# Substitutions in a minibinder against a Bacteroidales DUF4376 domain-containing protein

The target is a DUF4376 domain-containing protein from Bacteroidales.

Target sequence: MYWRDGFYSKPVDGGVEISMEYYKELLEGQDGGLLILEDETGIPVLRMYEPSIEELRIIKLQELEEYDRSSAVNTISIGGVSGWLDKATRVGLMNSISVEQESGRTETSIWLGDHRFIMPITEAVGILRQIEIYTVDCNNVTREHAAAIRGLRSKEDIEAYDFKTGYPDRPCFTV

Starting minibinder: MTKKEKKMKLIVANKLIGGTARLIARLEDRIRKGDGDNMEDAREILAFAQKILAKLLARLEAIKNAPN

Backbone model:
């Protein structure tokens, strides 16, 4: 068996010869989650994964995306009840409220989970508009963090970057 | 397991699967061509790599299904 950036059953130019027993030992170590890397002399050895700068950046960007979608960002309070109204719900509410108003109604309902809040239509529209501004501002913060992470040049700076900063305060509505 | 730990384990598992799959492809091509004298060694090396690939694929699925 021979190693040069991978295993070969035949001699390869610049390759290191290894025994069949050592080949099997290295492959079994991979089953344990270790990588096969070269030591300073080019001999294949088992090592723990050390992510590259680019791999760390990708991971940090994925963490940012998950945070942006999480209840740490997607959150409001109405009447002391915490929850979220997703985009489809907000669009649907704006449409239904428009029809309710045209029919001569003056009040509407916003449901947050199983909690019903009955309020004047003008108040409901104001709440929905404020949530839209909140989501625009959150999106801009997330995108600024993403740009900043893409610009970082060291593992230490990428690992230390705190993307939980700069978000607007959770909207809170009294009803 | 944390979400970060899961992502790291998925990256490692995919790297290992890719490397093992490339080895298998080279050995299969050598055996198909009948290249070299000791074809029984090449078949033994291939069989072992195939066994480890099966274990790595099972590990990948276990990582995917692990709770956060």
């Amino acid at each position: 068996m021979y190693w040069r950036d991978g295993f070969y059953s035949k001699p390869v130019d610049g390759g290191v010869e290894i025994s069949m027993e050592y080949y099997k030992e290295l492959l079994e170590g991979q089953d344990g989650g270790l990588l096969i890397l070269e030591d300073e002399t080019g001999i294949p050895v088992l090592r723990m994964y050390e992510p590259s700068i680019e791999e760390l950046r990708i991971i940090k960007l994925q963490e940012l995306e998950e945070y942006d979608r999480s209840s740490a960002v997607n959150t409001i309070s109405i009447g002391g009840v915490s929850g979220w109204l997703d985009k489809a719900t907000r669009v649907g509410l704006m449409n239904s409220i428009s029809v309710e108003q045209e029919s001569g109604r003056t009040e509407t309902s916003i449901w947050l989970g199983d909690h019903r809040f009955i309020m004047p239509i003008t108040e409901a529209v104001g709440i929905l508009r404020q949530i839209e501004i909140y989501t625009v501002d959150c999106n801009n913060v997330t995108r600024e963090h993403a740009a900043a992470i893409r610009g970082l040049r060291s593992k230490e700076d990428i690992e230390a970057y705190d993307f939980k900063t700069g978000y607007p305060d959770r909207p809170c509505f009294t009803v | 397991m944390t979400k970060k730990e899961k992502k790291m384990k998925l990256i490692v598992a995919n790297k290992l699967i890719g490397g093992t799959a490339r080895l298998i492809a080279r050995l299969e091509d050598r055996i198909r061509k009948g290249d070299g004298d000791n074809m029984e060694d090449a078949r033994e090396i291939l069989a072992f790599a195939q066994k480890i690939l099966a274990k790595l694929l099972a590990r990948l699925e276990a990582i995917k299904n692990a709770p956060n």

All structures and outcomes are computed rather than measured, with each effect judged by comparing predicted interfaces.

## F48E

F48E, in the binder's second helix, brings a large predicted loss against the starting design, which serves as the baseline. Phe48 rests against the target's Tyr23, Lys24, Leu27 and Glu28, whereas the mutant cannot be placed reliably on the target. Glutamate probably suits this patch poorly because it puts a negative charge beside a leucine and another glutamate.

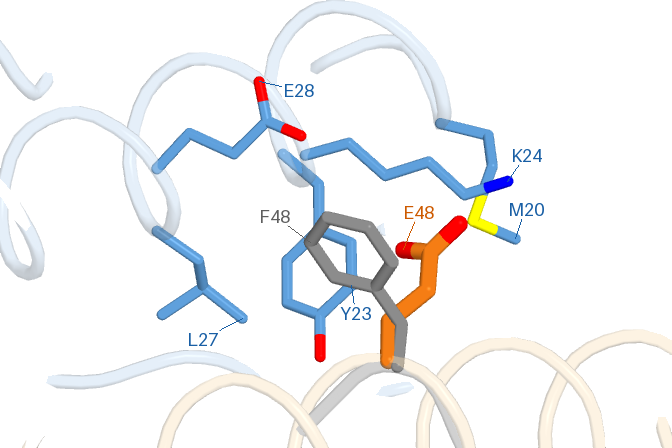
F48E overlaid on the baseline pose, with the old side chain gray, the new one orange, and target residues Met20, Tyr23, Lys24, Leu27 and Glu28 blue. Throughout, dashed lines are the polar contacts of just the one model drawn; the text counts only contacts that most of the models share.

## R26M/R30L

The first-helix double mutant R26M/R30L ranks far lower. In the baseline, Arg26 hydrogen-bonds to the backbone of target Phe7 and lies against Tyr8, while binder Arg30 bonds to target Ser9 and sits close to the like-charged Lys10. Neither new side chain can donate a hydrogen bond, which may be why no convincing complex emerges. The effects of the two substitutions cannot be separated here, and neither is kept.

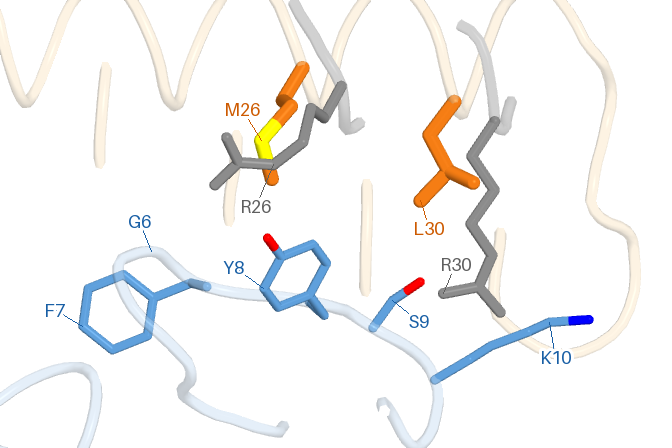
R26M/R30L beside the target stretch from Gly6 to Lys10.

## R59I

A large predicted loss follows R59I, toward the end of the second helix. Arg59 donates a hydrogen bond to the backbone of target Asp31, which isoleucine's side chain cannot do. This baseline may depend on that bond, or simply on a polar residue here, but the mutant's placement is too uncertain to tell.

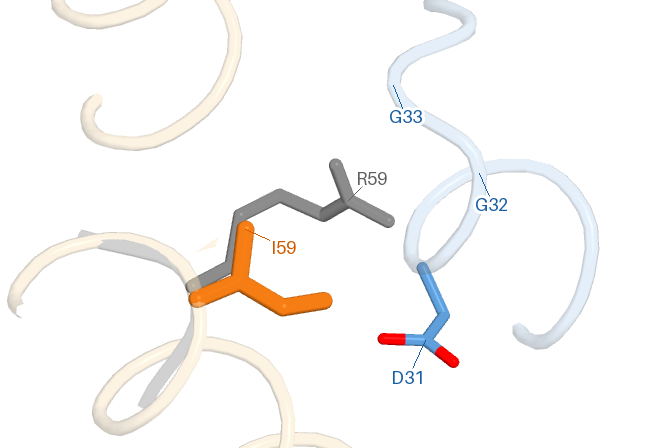
R59I superimposed on the baseline pose near target Asp31, Gly32 and Gly33.

## I45Y

I45Y, in the second helix, gives a predicted gain. Ile45 touches the target's Met1, Ser9, Met20 and Tyr23, and its backbone hydrogen-bonds to Tyr23. Tyrosine gives up Ser9, keeps the rest and adds a hydrogen bond to the backbone of Met1. Its ring seems to preserve the nonpolar packing while its hydroxyl reaches a polar partner.

Elsewhere, binder Lys4 gains a salt bridge to target Glu159, and binder Glu44 settles against target Met20 and Lys24. This mutant becomes the baseline.

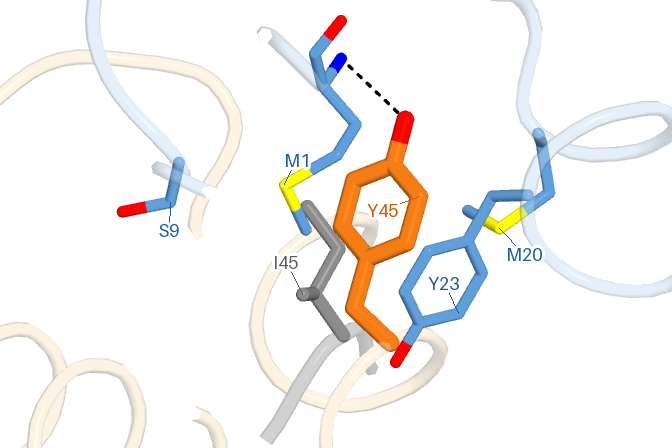
I45Y among target residues Met1, Ser9, Met20 and Tyr23.

## F48V

With F48V, the design ranks far below the new baseline and has no dependable binding mode. Valine is hydrophobic, but it is probably too short to cover the target surface from Tyr23 to Glu28 as the phenyl ring does. Its branched shape is also less favorable in a helix.

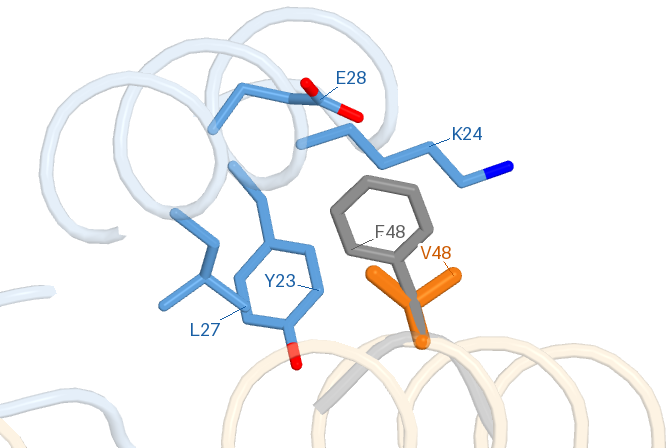
F48V laid over the baseline pose, with target Tyr23, Lys24, Leu27 and Glu28.

## F48R

Arginine at the same position, F48R, produces a large predicted loss and leaves the complex unresolved. Arginine has ample reach, but it replaces a ring resting on target Tyr23 and Leu27 with a flexible, charged chain. Any attraction to target Glu28 apparently fails to compensate, and the neighboring Lys24 could repel it.

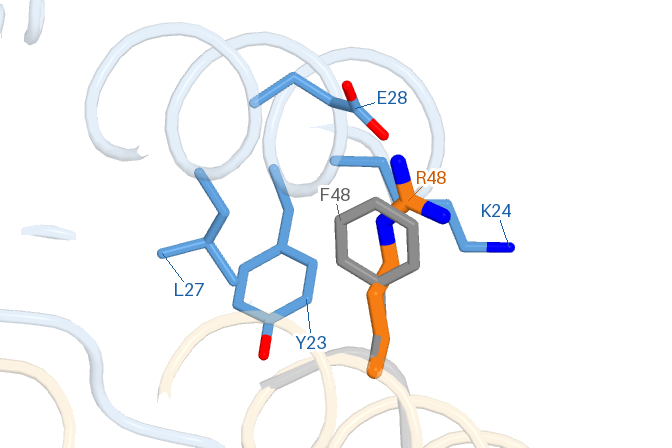
F48R in the baseline pose, facing target Tyr23, Lys24, Leu27 and Glu28.

## K15R

K15R, in the first helix, ranks far lower. Lys15 lies along target Tyr49 and forms a salt bridge with target Glu55. Arginine could in principle do both, so these contacts do not explain the result, and the mutant offers no trustworthy structure to inspect. Preserving charge does not guarantee preserving a predicted interface.

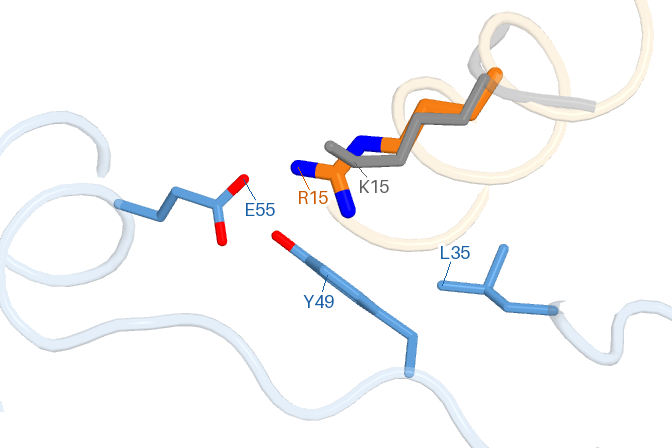
K15R mapped onto the baseline pose beside target Leu35, Tyr49 and Glu55.

## F48H

The outcome for F48H is a large predicted loss, with the binder's position in doubt. Histidine offers a flat ring to the target's Tyr23 and Leu27, but a smaller and more polar one. Taken with glutamate, valine and arginine, it suggests that this patch needs both bulk and hydrophobicity. The binder keeps Phe48.

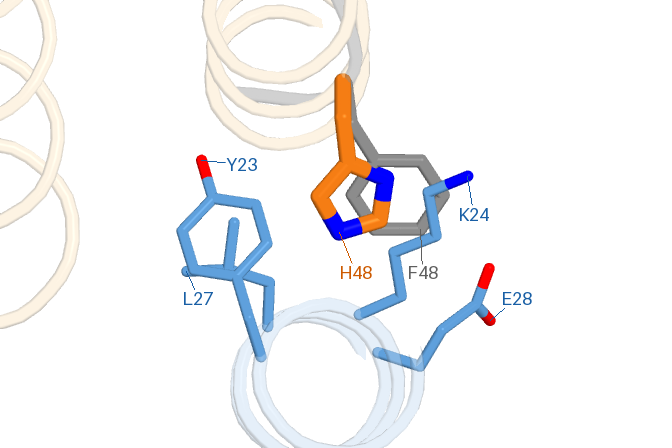
F48H overlaid on the baseline pose against target Tyr23, Lys24, Leu27 and Glu28.

## E44M

E44M, in the second helix, drops the design far down the ranking. Glu44 contacts target Met20 and pairs its charge with target Lys24. Methionine could supply packing but no salt bridge, so the missing charge is a plausible cause, although the mutant is not modelled firmly enough to confirm it.

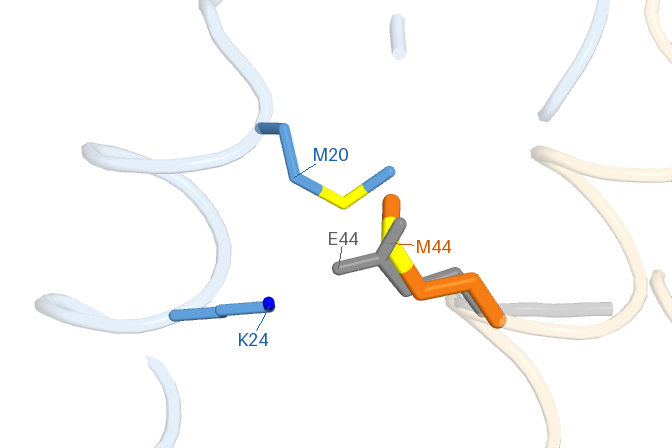
E44M placed on the baseline pose next to target Met20 and Lys24.

## V12F

In the first helix, V12F leads to a large predicted loss. Val12 fits against the target's Gly33 and Tyr49, while the mutant finds no reliable arrangement. A phenyl ring may be too large for a spot where the helix closely approaches the target, so valine stays.

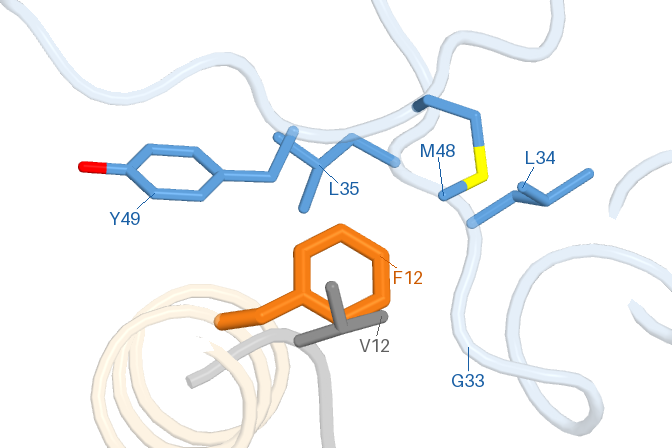
V12F with target residues Gly33, Leu34, Leu35, Met48 and Tyr49.

## L16Q

One helical turn along, L16Q yields a large predicted gain. Leu16 leans on target Gln30, Gly33 and Leu35. Glutamine retains the Gln30 contact and hydrogen-bonds to the target backbone at Gln30 and Leu34. Its amide likely satisfies polar backbone groups that leucine could only cover.

Binder Val12 and Lys15 now reach target Leu35, and binder Lys7 meets target Gln62, while binder Lys55 loses touch with target Asp31. The baseline becomes L16Q/I45Y.

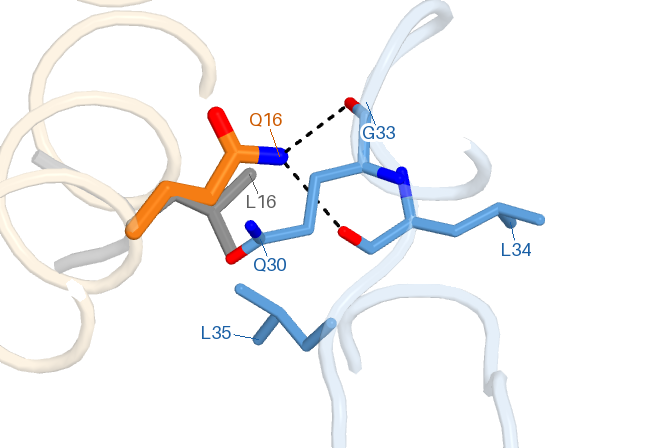
L16Q beside target Gln30, Gly33, Leu34 and Leu35.

## R30T

R30T leaves the ranking essentially unchanged. Threonine keeps a hydrogen bond to target Ser9, but gives up arginine's bond to that residue's backbone and its packing against Ser9 and Lys10. Farther away, binder Arg59 regains its bond to the backbone of target Asp31. A long, charged side chain thus appears dispensable at position 30. The baseline remains L16Q/I45Y.

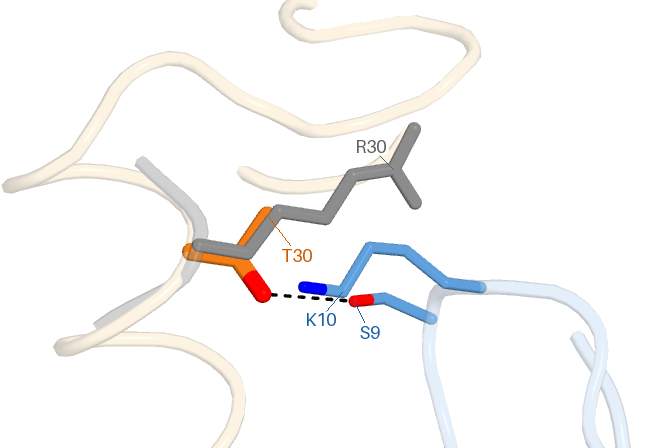
R30T next to target Ser9 and Lys10.

## K4R/R30T

The pair K4R/R30T ranks higher than the baseline. Near the start of the first helix, Lys4 only grazes target Ile59 and Glu63. Arg4 lies against Ile59 and forms salt bridges with target Glu63 and Glu159, despite the positive charge of target Lys60 nearby. Binder Thr30 again bonds to target Ser9.

Because R30T alone is neutral, the predicted gain probably comes from K4R, whose broad guanidinium group can engage both acids. Both substitutions join the baseline.

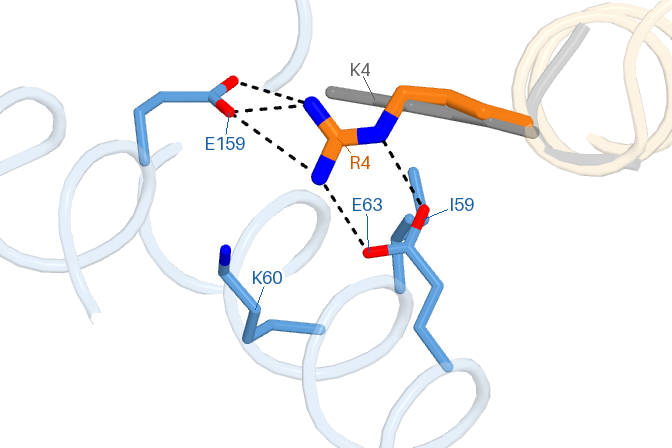
K4R among target Ile59, Lys60, Glu63 and Glu159.

## D41E

D41E, in the second helix, makes no appreciable difference to the ranking. Aspartate and glutamate both touch target Met20, so the longer side chain carries the same charge and finds no new partner. Asp41 is retained.

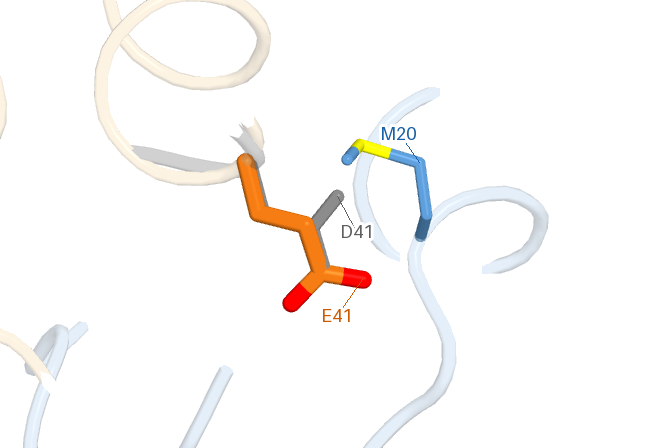
D41E alongside target Met20.

## R59H

The R59H mutant ranks about level with the baseline and is not carried forward. In this background, Arg59 merely brushes target Gln30, Asp31 and Gly33. Histidine makes no persistent contact, and binder Leu56 parts from target Gln30. The contrast with R59I may mean that the interface now relies less on this position, or that a polar replacement is better tolerated. Both the background and the substitution differ, so the question stays open.

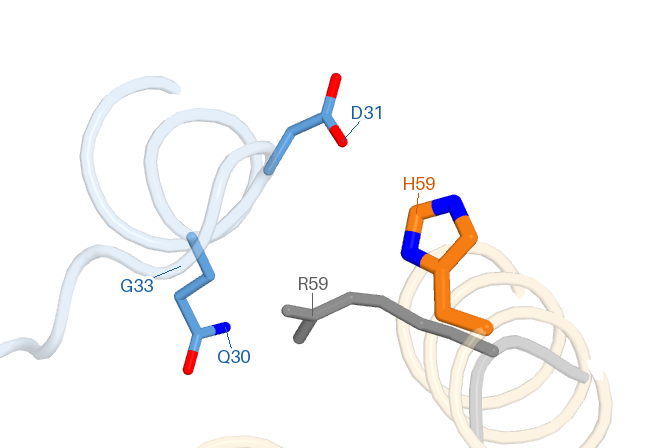
R59H near target Gln30, Asp31 and Gly33.

## The highest-ranked design

The best design of the series is K4R/L16Q/R30T/I45Y. It ranks far higher than the start and has a confidently predicted interface.

Final sequence: MTKREKKMKLIVANKQIGGTARLIARLEDTIRKGDGDNMEDAREYLAFAQKILAKLLARLEAIKNAPN

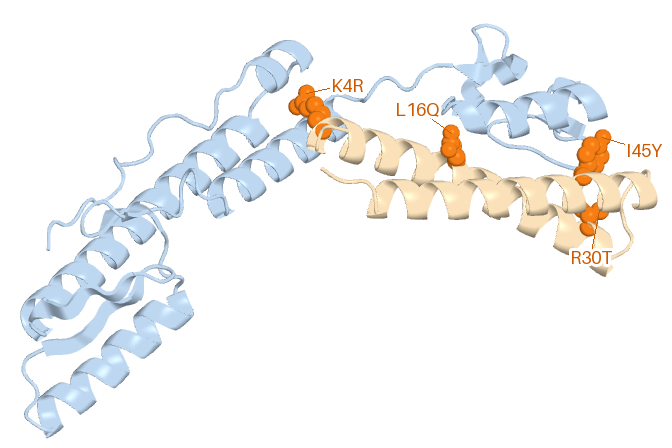
The whole final complex, with the target pale blue, the binder pale orange and the side chains changed by K4R/L16Q/R30T/I45Y as orange spheres.

## What this target wants from a binder

On the binder's second helix, the predictions favor large aromatic side chains facing the target helix from Met20 to Glu28. Position 48 prefers phenylalanine to every alternative tried, and position 45 favors a tyrosine that also bonds to the backbone of target Met1. Binder Leu23 and Ile52 extend this nonpolar surface, though neither is varied here.

On the first helix, the predictions favor a compact valine at 12 and lysine at 15 against target Leu35 and Tyr49, with glutamine at 16 to hydrogen-bond to the target backbone. Complementary charges complete the modelled interface: binder Arg4 with target Glu63 and Glu159, binder Lys15 with target Glu55, and binder Glu44 with target Lys24.

There is latitude at binder position 30 for arginine or threonine, at 41 for either acid, and, in the final background, at 59 for arginine or histidine. The predictions disfavor small, polar or charged residues at 48, a bulky ring at 12, arginine at 15, and nonpolar replacements for Glu44, Arg59 or the Arg26 and Arg30 pair, although all of those losses come from baselines without Gln16.